The starting design is a nanobody of 112 residues, and the model cannot settle on where it sits against its target, a DUF2249 domain-containing protein from Emticicia. All structures and binding effects described here are computed predictions, not experimental findings.

Target sequence: MTTQQVDNILEKLGDTALLDNFTAVLHEGDLLHILYPTFTLLHYETLIEFCAEEELFFYSANNKGSFQLTLLNDPVYDGE

Starting nanobody: EVQLVESGGGLVQAGGSLRLSCVASGITRPSILSAWYRQPPGNERDWVATILKEKINYADSVKGRFTVSRDNAKNTLYLQMNSLEPEDTATYYCWDHSNNIWGQGTLVTVSS

Predicted starting complex, target first:
């Protein structure tokens, strides 16, 4: 993801419940990470709808006790 | 060229207050995501607060004591720090995602 693409995604996310109670946002190359102290059912429902509308993929992981959401344009591998 | 410059750090007694500023110059794109971080002496950089558009989130350790605000006319991000504790001693950094830059940092020392 370019910085401009990430800014566009963040602009749209800011209008949704997905940016309620997040802790940090990290941009690492093609990946956009959002960290949460707690990831709720409302977050998850919003995430599914947002990614379907924006044609984004996502996965999650535990990062030092926080919920780390990762957004990307391409499937699991770098889609160049 | 875009630069961020933090200021307002210094020595303060416990229970005191400081207001940090982060002035952006040479802006090429509007900032929608900015943050404050801090690095205590000899420790890793810790997240303090994030501002995304109008949404502001704080680390639990500073919630209720620190307040972030923005002055778009001056391209300045502020961190108001109240009820300071010795544990708040750190170099404070501002960060801007839209321009992908960090400031140089401003040192805050809180003495007992």
């Amino acid at each position: 993801m370019t910085t401009q693409q990430v800014d566009n995604i963040l602009e749209k996310l800011g209008d949704t419940a997905l940016l309620d109670n997040f802790t940090a946002v990290l941009h690492e190359g093609d990946l956009l990470h959002i960290l949460y102290p707690t990831f709720t059912l409302l977050h998850y429902e919003t995430l599914i709808e947002f990614c379907a509308e924006e044609e984004l993929f996502f996965y999650s992981a535990n990062n030092k006790g926080s919920f780390q959401l990762t957004l990307l344009n391409d499937p699991v591998y770098d889609g160049e | 060229e875009v630069q961020l410059v933090e200021s307002g750090g210094g020595l303060v007694q416990a229970g005191g207050s400081l207001r940090l500023s982060c002035v952006a110059s040479g802006i090429t794109r509007p900032s929608i995501l900015s943050a404050w971080y801090r690095q205590p002496p000899g420790n890793e950089r810790d997240w303090v607060a994030t501002i995304l558009k109008e949404k502001i989130n704080y680390a639990d350790s500073v919630k209720g004591r620190f307040t972030v605000s923005r002055d778009n006319a001056k391209n300045t991000l502020y961190l108001q720090m109240n009820s300071l504790e010795p544990e708040d001693t750190a170099t404070y950094y501002c960060w801007d995602h839209s321009n992908n830059i960090w400031g140089q940092g401003t040192l805050v020392t809180v003495s007992s």

Residues are numbered sequentially along each chain, not by an antibody scheme. Every mutation is in the nanobody, and each design is made from and compared with the current lead, initially the starting design.

What does Leu33 to Asp do in CDR1, where the leucine has no reliable contacts to read? Predicted binding is weaker. The pose stays uncertain, so contacts cannot explain the loss, though exchanging a hydrophobic side chain for a charge may contribute.

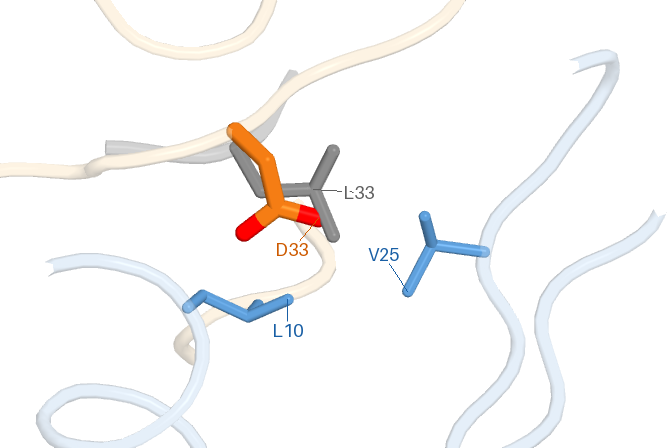
Leu33 to Asp near target Leu10 and Val25, with the old side chain gray, the new one orange and target residues blue. These views use one predicted model apiece and draw its polar contacts as dashes; a bond that most other predictions lack is treated as absent in the text.

How do Leu52 to Phe and Lys55 to Arg fare together, at CDR2 positions with no established partners? This design is expected to be a weaker binder. Both side chains grow, but the pose remains unresolved and neither mutation can be singled out.

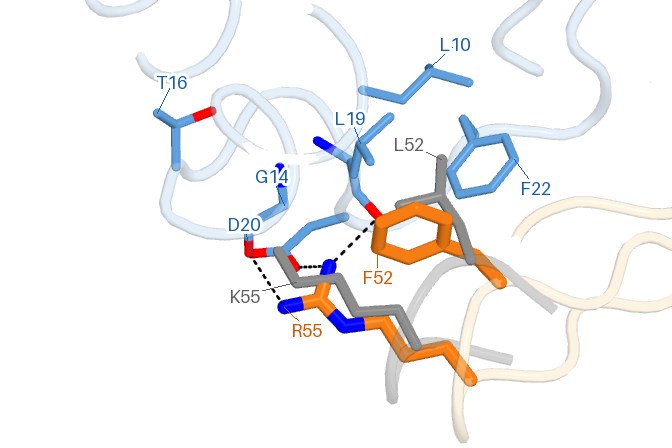
Leu52 to Phe and Lys55 to Arg, with target Leu10, Leu19, Asp20 and Phe22.

What about Arg29 to Ser, at another CDR1 position without defined contacts? Predicted binding is essentially unchanged. The nanobody still has no settled placement, and its long, positive side chain seems to add little at this stage.

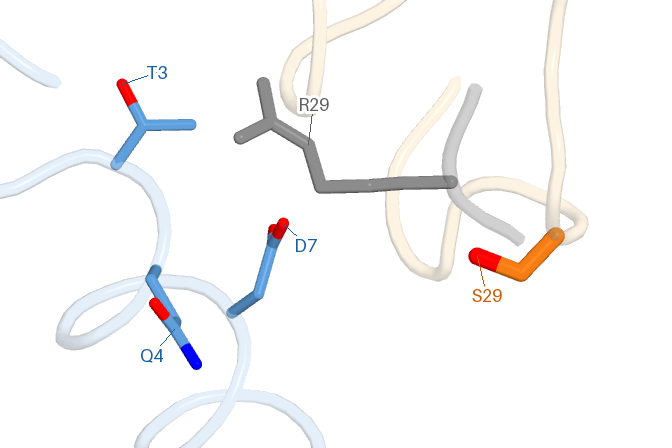
Arg29 to Ser, with target Thr3, Gln4 and Asp7.

Asn57 in CDR2 also has no known partner. What follows from Asn57 to Gly? The mutation is predicted to strengthen binding, and this design becomes the current lead. A pose emerges, with Gly57 grazing the target's Phe22 and Thr23. Glycine has no side chain and allows unusual backbone angles, so it may let CDR2 settle close to the target.

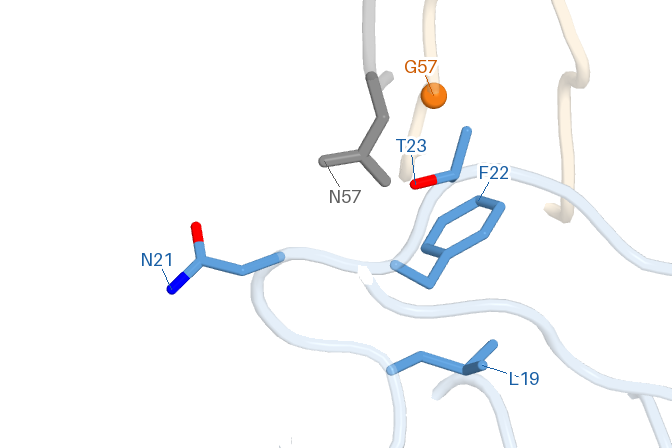
Asn57 to Gly, with target Asn21, Phe22 and Thr23.

Thr50 in CDR2 now rests against the target's Phe22 and Val25. What is the effect of Thr50 to Tyr? Predicted binding is much weaker, and the pose becomes unreliable. The large ring may not be accommodated in the interface as currently arranged.

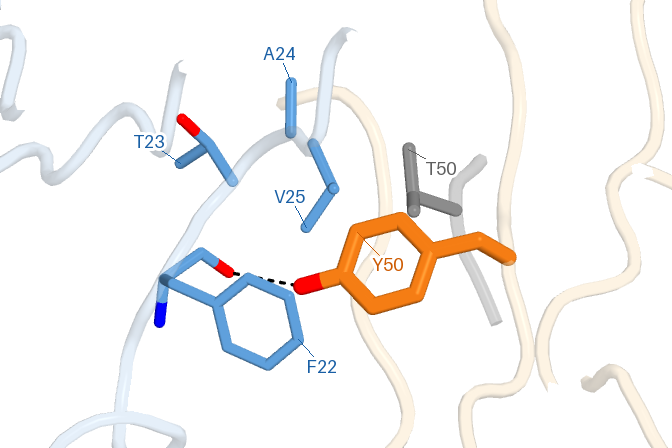
Thr50 to Tyr, with target Phe22, Ala24 and Val25.

What if Thr50 to Tyr is paired with Ile56 to Thr, replacing a CDR2 residue that only brushes the target's Phe22? The pair is predicted to weaken binding, though less severely than the tyrosine alone. Again there is no trustworthy pose, so contacts cannot account for the difference.

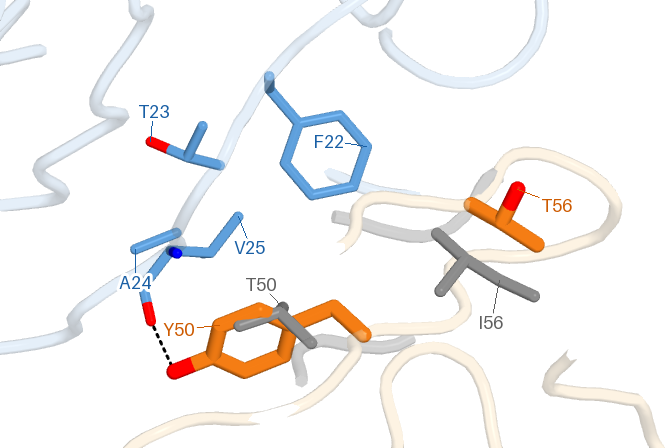
Thr50 to Tyr and Ile56 to Thr, with target Phe22 through Val25.

In CDR2, Leu52 lies against the target's Leu10 and Leu19, while Tyr58 skims its Thr23. How does Leu52 to Ile with Tyr58 to Glu turn out? The design is expected to be a stronger binder and becomes the current lead, keeping Gly57.

Ile52 retains the target's Leu10 and Leu19 and adds its Phe22 and Val25, while Glu58 lightly touches its Phe22 and Thr23. The nanobody's Lys55 trades the target's Phe22 for Gly14, and its Leu33 and Thr50 lose the target's Val25. Isoleucine branches nearer the backbone and may fit this hydrophobic patch better, but the two mutations' contributions cannot be separated.

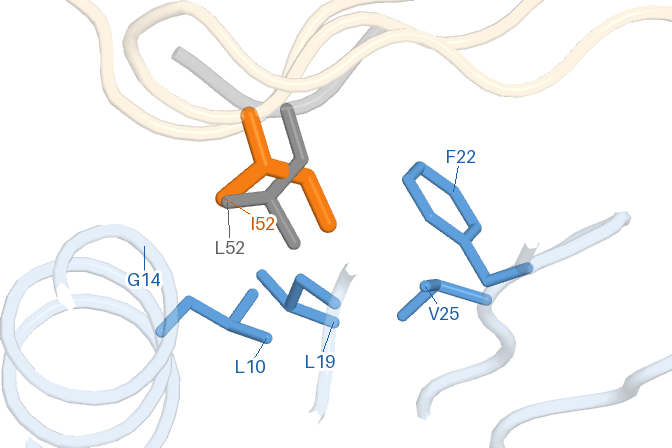
Leu52 to Ile, with target Leu10, Leu19, Phe22 and Val25.

Ile32 in CDR1 sits against Asp7, Leu10 and Glu11 on a target helix. What does Ile32 to Pro change? Predicted binding stays about level, and the lead keeps isoleucine. Proline touches the same residues, suggesting that a compact nonpolar ring can do the same job. The nanobody's Lys53 gains a salt bridge to the target's Glu11, while its Lys55 loses the target's Gly14.

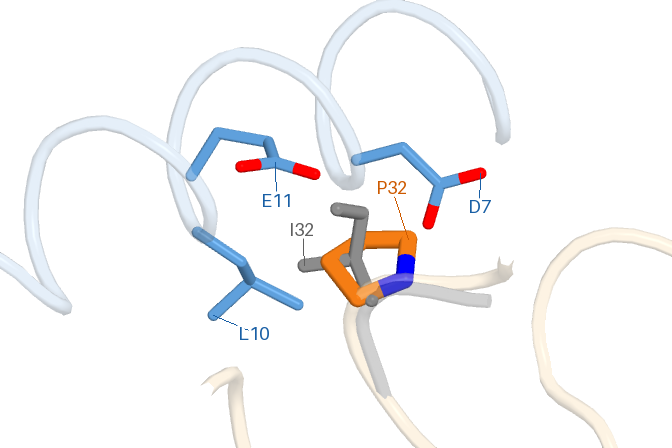
Ile32 to Pro, with target Asp7, Leu10 and Glu11.

How does Ile32 to Glu compare against that same stretch of helix? It is predicted to weaken binding. Glu32 touches only the target's Glu11, bringing negative charges together. Repulsion and lost packing against the target's Leu10 probably both count.

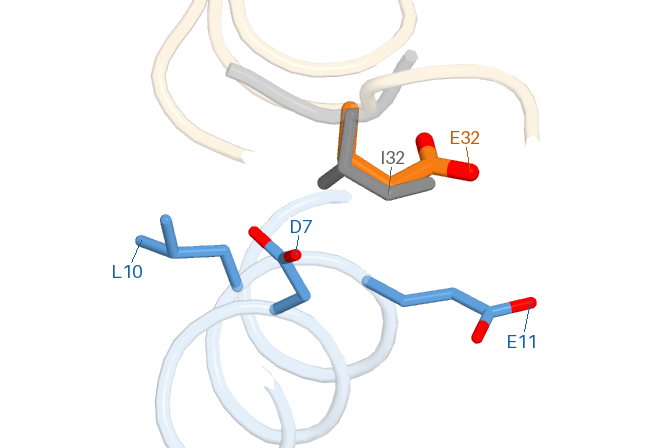
Ile32 to Glu, with target Asp7, Leu10 and Glu11.

And Ile32 to Asn, which offers those helix residues an uncharged polar group? This design is expected to be a much weaker binder, and the model can no longer place it reliably. Charge therefore cannot be the whole story: the position appears to need a nonpolar side chain.

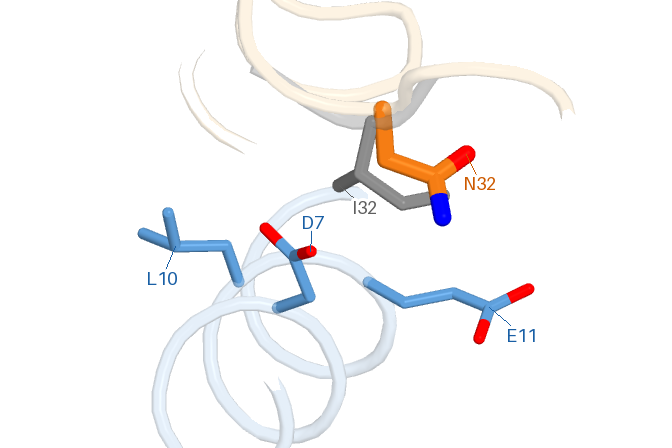
Ile32 to Asn, overlaid on the lead's pose, with target Asp7, Leu10 and Glu11.

Gly57 makes only glancing contact with the target's Phe22 and Thr23. What comes of Gly57 to Glu? Predicted binding is weaker. Glu57 lies against the target's Asn21 and Phe22 and hydrogen bonds to the Asn21 backbone, but the nanobody's framework residue Trp47 loses the target's Ala24. A side chain here may gain local contacts by displacing the rest of the interface.

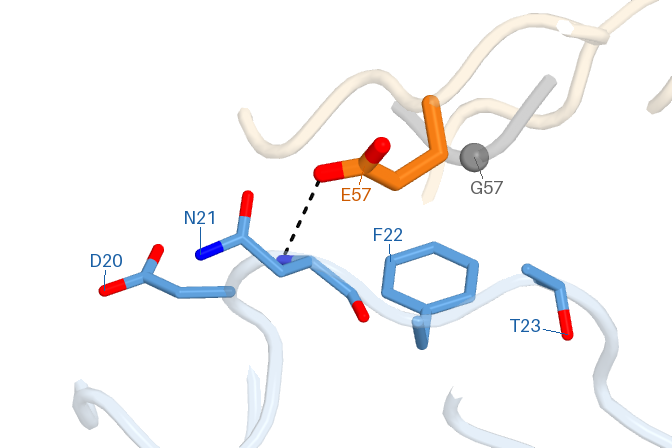
Gly57 to Glu, with target Asp20 through Thr23.

With Ile52 and Glu58 in place, Thr50 touches just the target's Phe22. What does Thr50 to Tyr do in this setting? It is predicted to strengthen binding greatly, and the design takes over as the current lead.

Tyr50 spreads across the target's Phe22, Ala24 and Val25 and hydrogen bonds to the Val25 backbone. Tyrosine suits such a strand because it combines a broad packing surface with a polar tip. The same mutation was unfavorable earlier, so the changes at nanobody positions 52 and 58 probably created a setting that the ring fits. A mutation's value can depend on its neighbors.

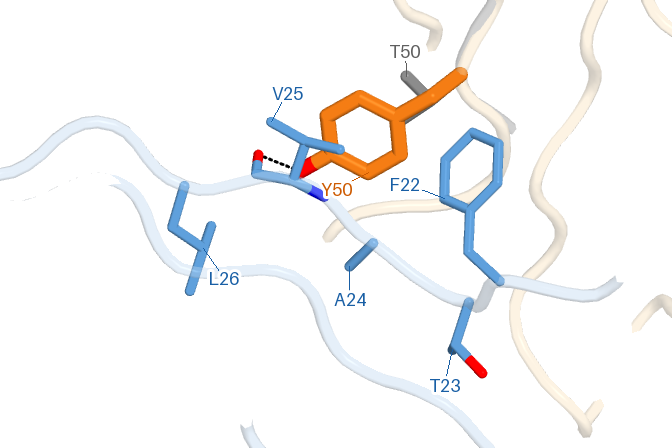
Thr50 to Tyr, with target Phe22 through Leu26.

What does Ile56 to Thr do alone, given the isoleucine's faint contact with the target's Phe22? There is no appreciable change in predicted binding, and Ile56 stays. Threonine makes the same faint contact, suggesting that this side chain carries little of the interface.

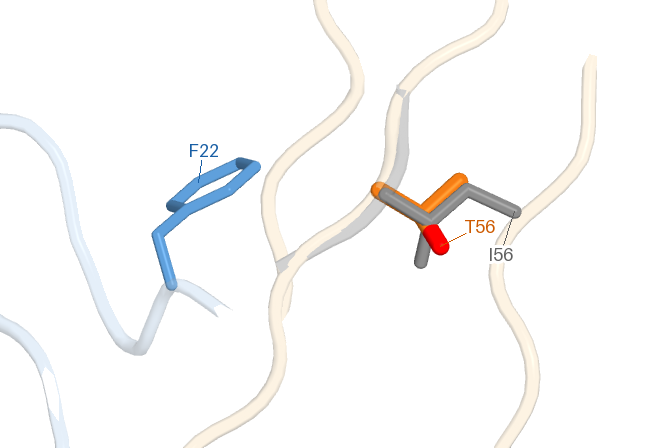
Ile56 to Thr, with target Phe22.

How does Gly57 to Ala fare, adding one methyl group where glycine grazes the target's Phe22 and Thr23? Predicted binding is far weaker. Ala57 presses more fully against both, and the nanobody's Leu33 gains the target's Val25. However, Trp47 loses the target's Ala24, and Tyr50 loses its hydrogen bond to the target's backbone. Even a methyl group seems enough to shift the nanobody along this surface.

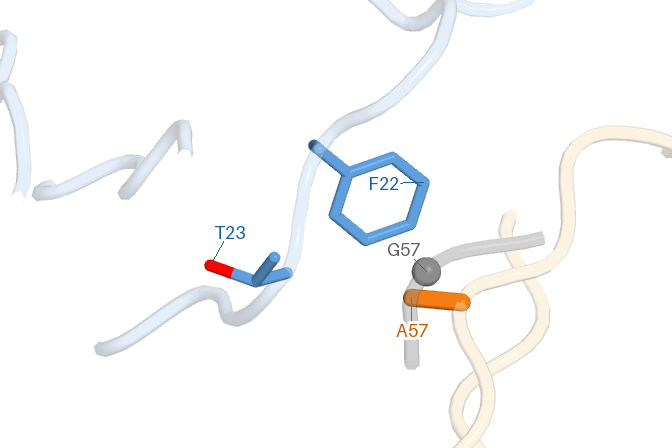
Gly57 to Ala, with target Phe22 and Thr23.

Arg29 has no persistent target contact, and Ile56 just reaches the target's Phe22. What happens with Arg29 to Leu plus Ile56 to Thr? The design is expected to be a weaker binder. Leu29 finds no steady partner and Thr56 keeps the light touch, so contacts do not explain it. Since Thr56 alone was neutral on this lead, suspicion falls on Leu29 or the combination.

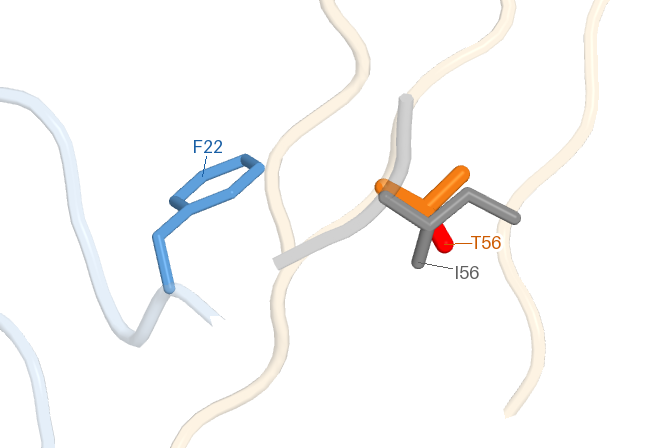
Ile56 to Thr, with target Phe22.

In the current lead, the backbone of Glu58 hydrogen bonds to the backbone of the target's Phe22. What is the result of Glu58 to Thr? Predicted binding is about the same, and Glu58 is retained. Thr58 makes the same bond, which probably explains the tolerance, since that bond uses no side-chain atoms.

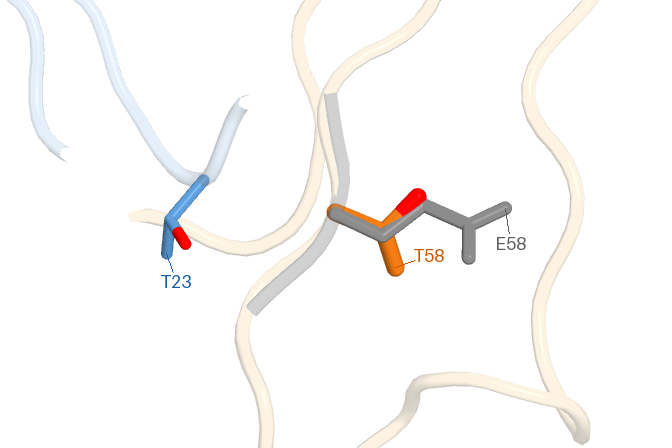
Glu58 to Thr, with target Thr23.

What does Gly57 to Asn do, returning the original residue to the light contact with the target's Phe22 and Thr23? It is predicted to weaken binding sharply. Asn57 rests on the target's Phe22 and hydrogen bonds to its backbone, but Trp47 loses the target's Ala24 and Tyr50 loses the target's Val25 as a packing partner. As with glutamate and alanine, a local gain appears to cost better contacts along the strand.

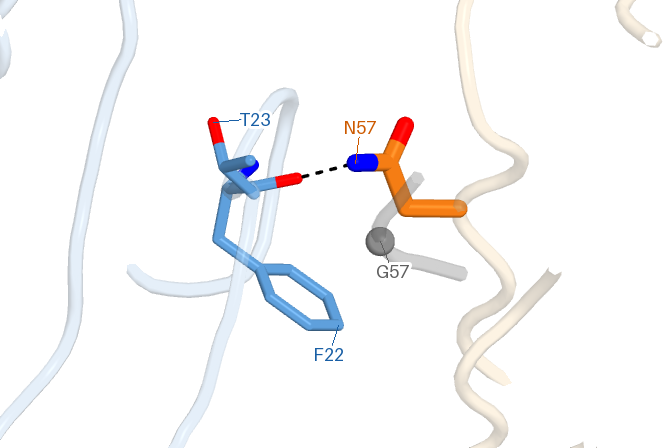
Gly57 to Asn, with target Phe22 and Thr23.

Lys53 in CDR2 lies against the target's Glu11 and Gly14, hydrogen bonds to the Glu11 backbone and forms a salt bridge with the target's Asp15. Ile56 still brushes the target's Phe22. How does Lys53 to Arg with Ile56 to Ala perform? Predicted binding is much weaker, and no dependable pose remains. Arginine keeps the charge, but its broader tip may not reproduce lysine's geometry. Alanine could also unsettle the loop, and neither mutation is tested alone.

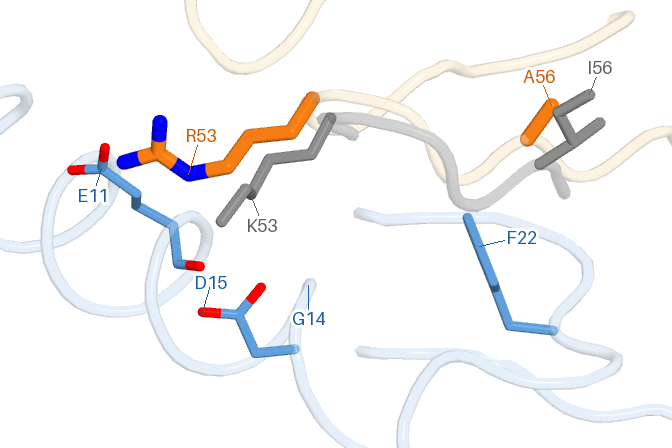
Lys53 to Arg and Ile56 to Ala, overlaid on the lead's pose, with target Glu11, Gly14, Asp15 and Phe22.

Ile52 nestles among the target's Leu10, Leu19, Phe22 and Val25. What about Ile52 to Tyr? This design is expected to be a far weaker binder, and its placement becomes uncertain. The patch probably lacks room for an aromatic ring, which would also fit the earlier loss in the design containing Phe52.

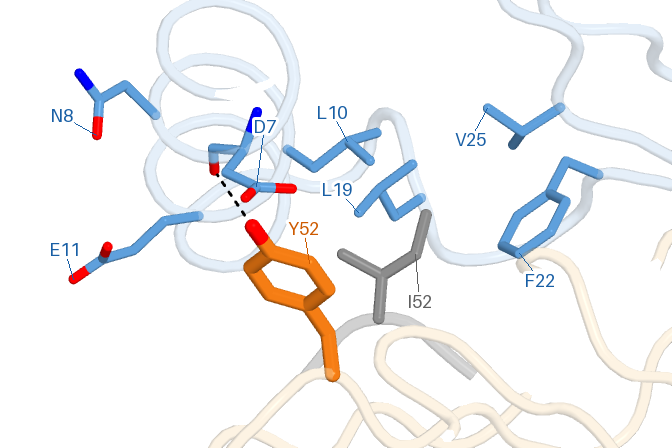
Ile52 to Tyr, with target Leu10, Leu19, Phe22 and Val25.

The best design overall carries Thr50 to Tyr, Leu52 to Ile, Asn57 to Gly and Tyr58 to Glu, all in CDR2. Its predicted binding is far stronger than the starting design's, and its interface is modelled with confidence.

Final nanobody: EVQLVESGGGLVQAGGSLRLSCVASGITRPSILSAWYRQPPGNERDWVAYIIKEKIGEADSVKGRFTVSRDNAKNTLYLQMNSLEPEDTATYYCWDHSNNIWGQGTLVTVSS

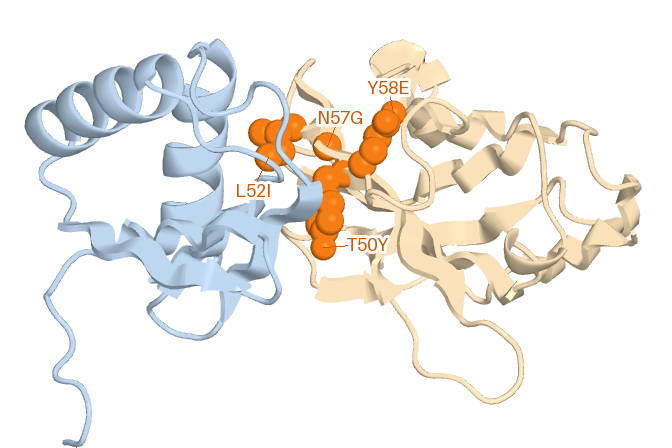
The final complex, with the target pale blue, the nanobody pale orange and the side chains that differ from the start as orange spheres.

The predictions favor a binder that covers the target's hydrophobic patch at Leu10, Leu19, Phe22 and Val25. On the nanobody, that means a branched aliphatic residue at 52, tyrosine at 50 once Ile52 and Glu58 are present, and glycine at 57. Position 32 needs a nonpolar residue such as isoleucine or proline, beside Leu33 on the target's Leu10. Position 58 contributes through its backbone and accepts glutamate or threonine.

Around this core, the nanobody's Lys53 and Lys55 pair with the target's Asp15 and Asp20, and Trp47 covers the target's Ala24, Leu26 and Leu35. In CDR3, His97 lies against the target's Thr3 and Val6 and hydrogen bonds to its Asp7 and His27, while Ser98 also bonds to that Asp7. These roles rest mainly on the modelled structure, as none of these nanobody residues is mutated alone.

The predictions argue against polar or acidic residues at nanobody position 32, aromatic bulk at 52, and any of the side chains tried at 57, where an added contact consistently comes at the cost of packing elsewhere.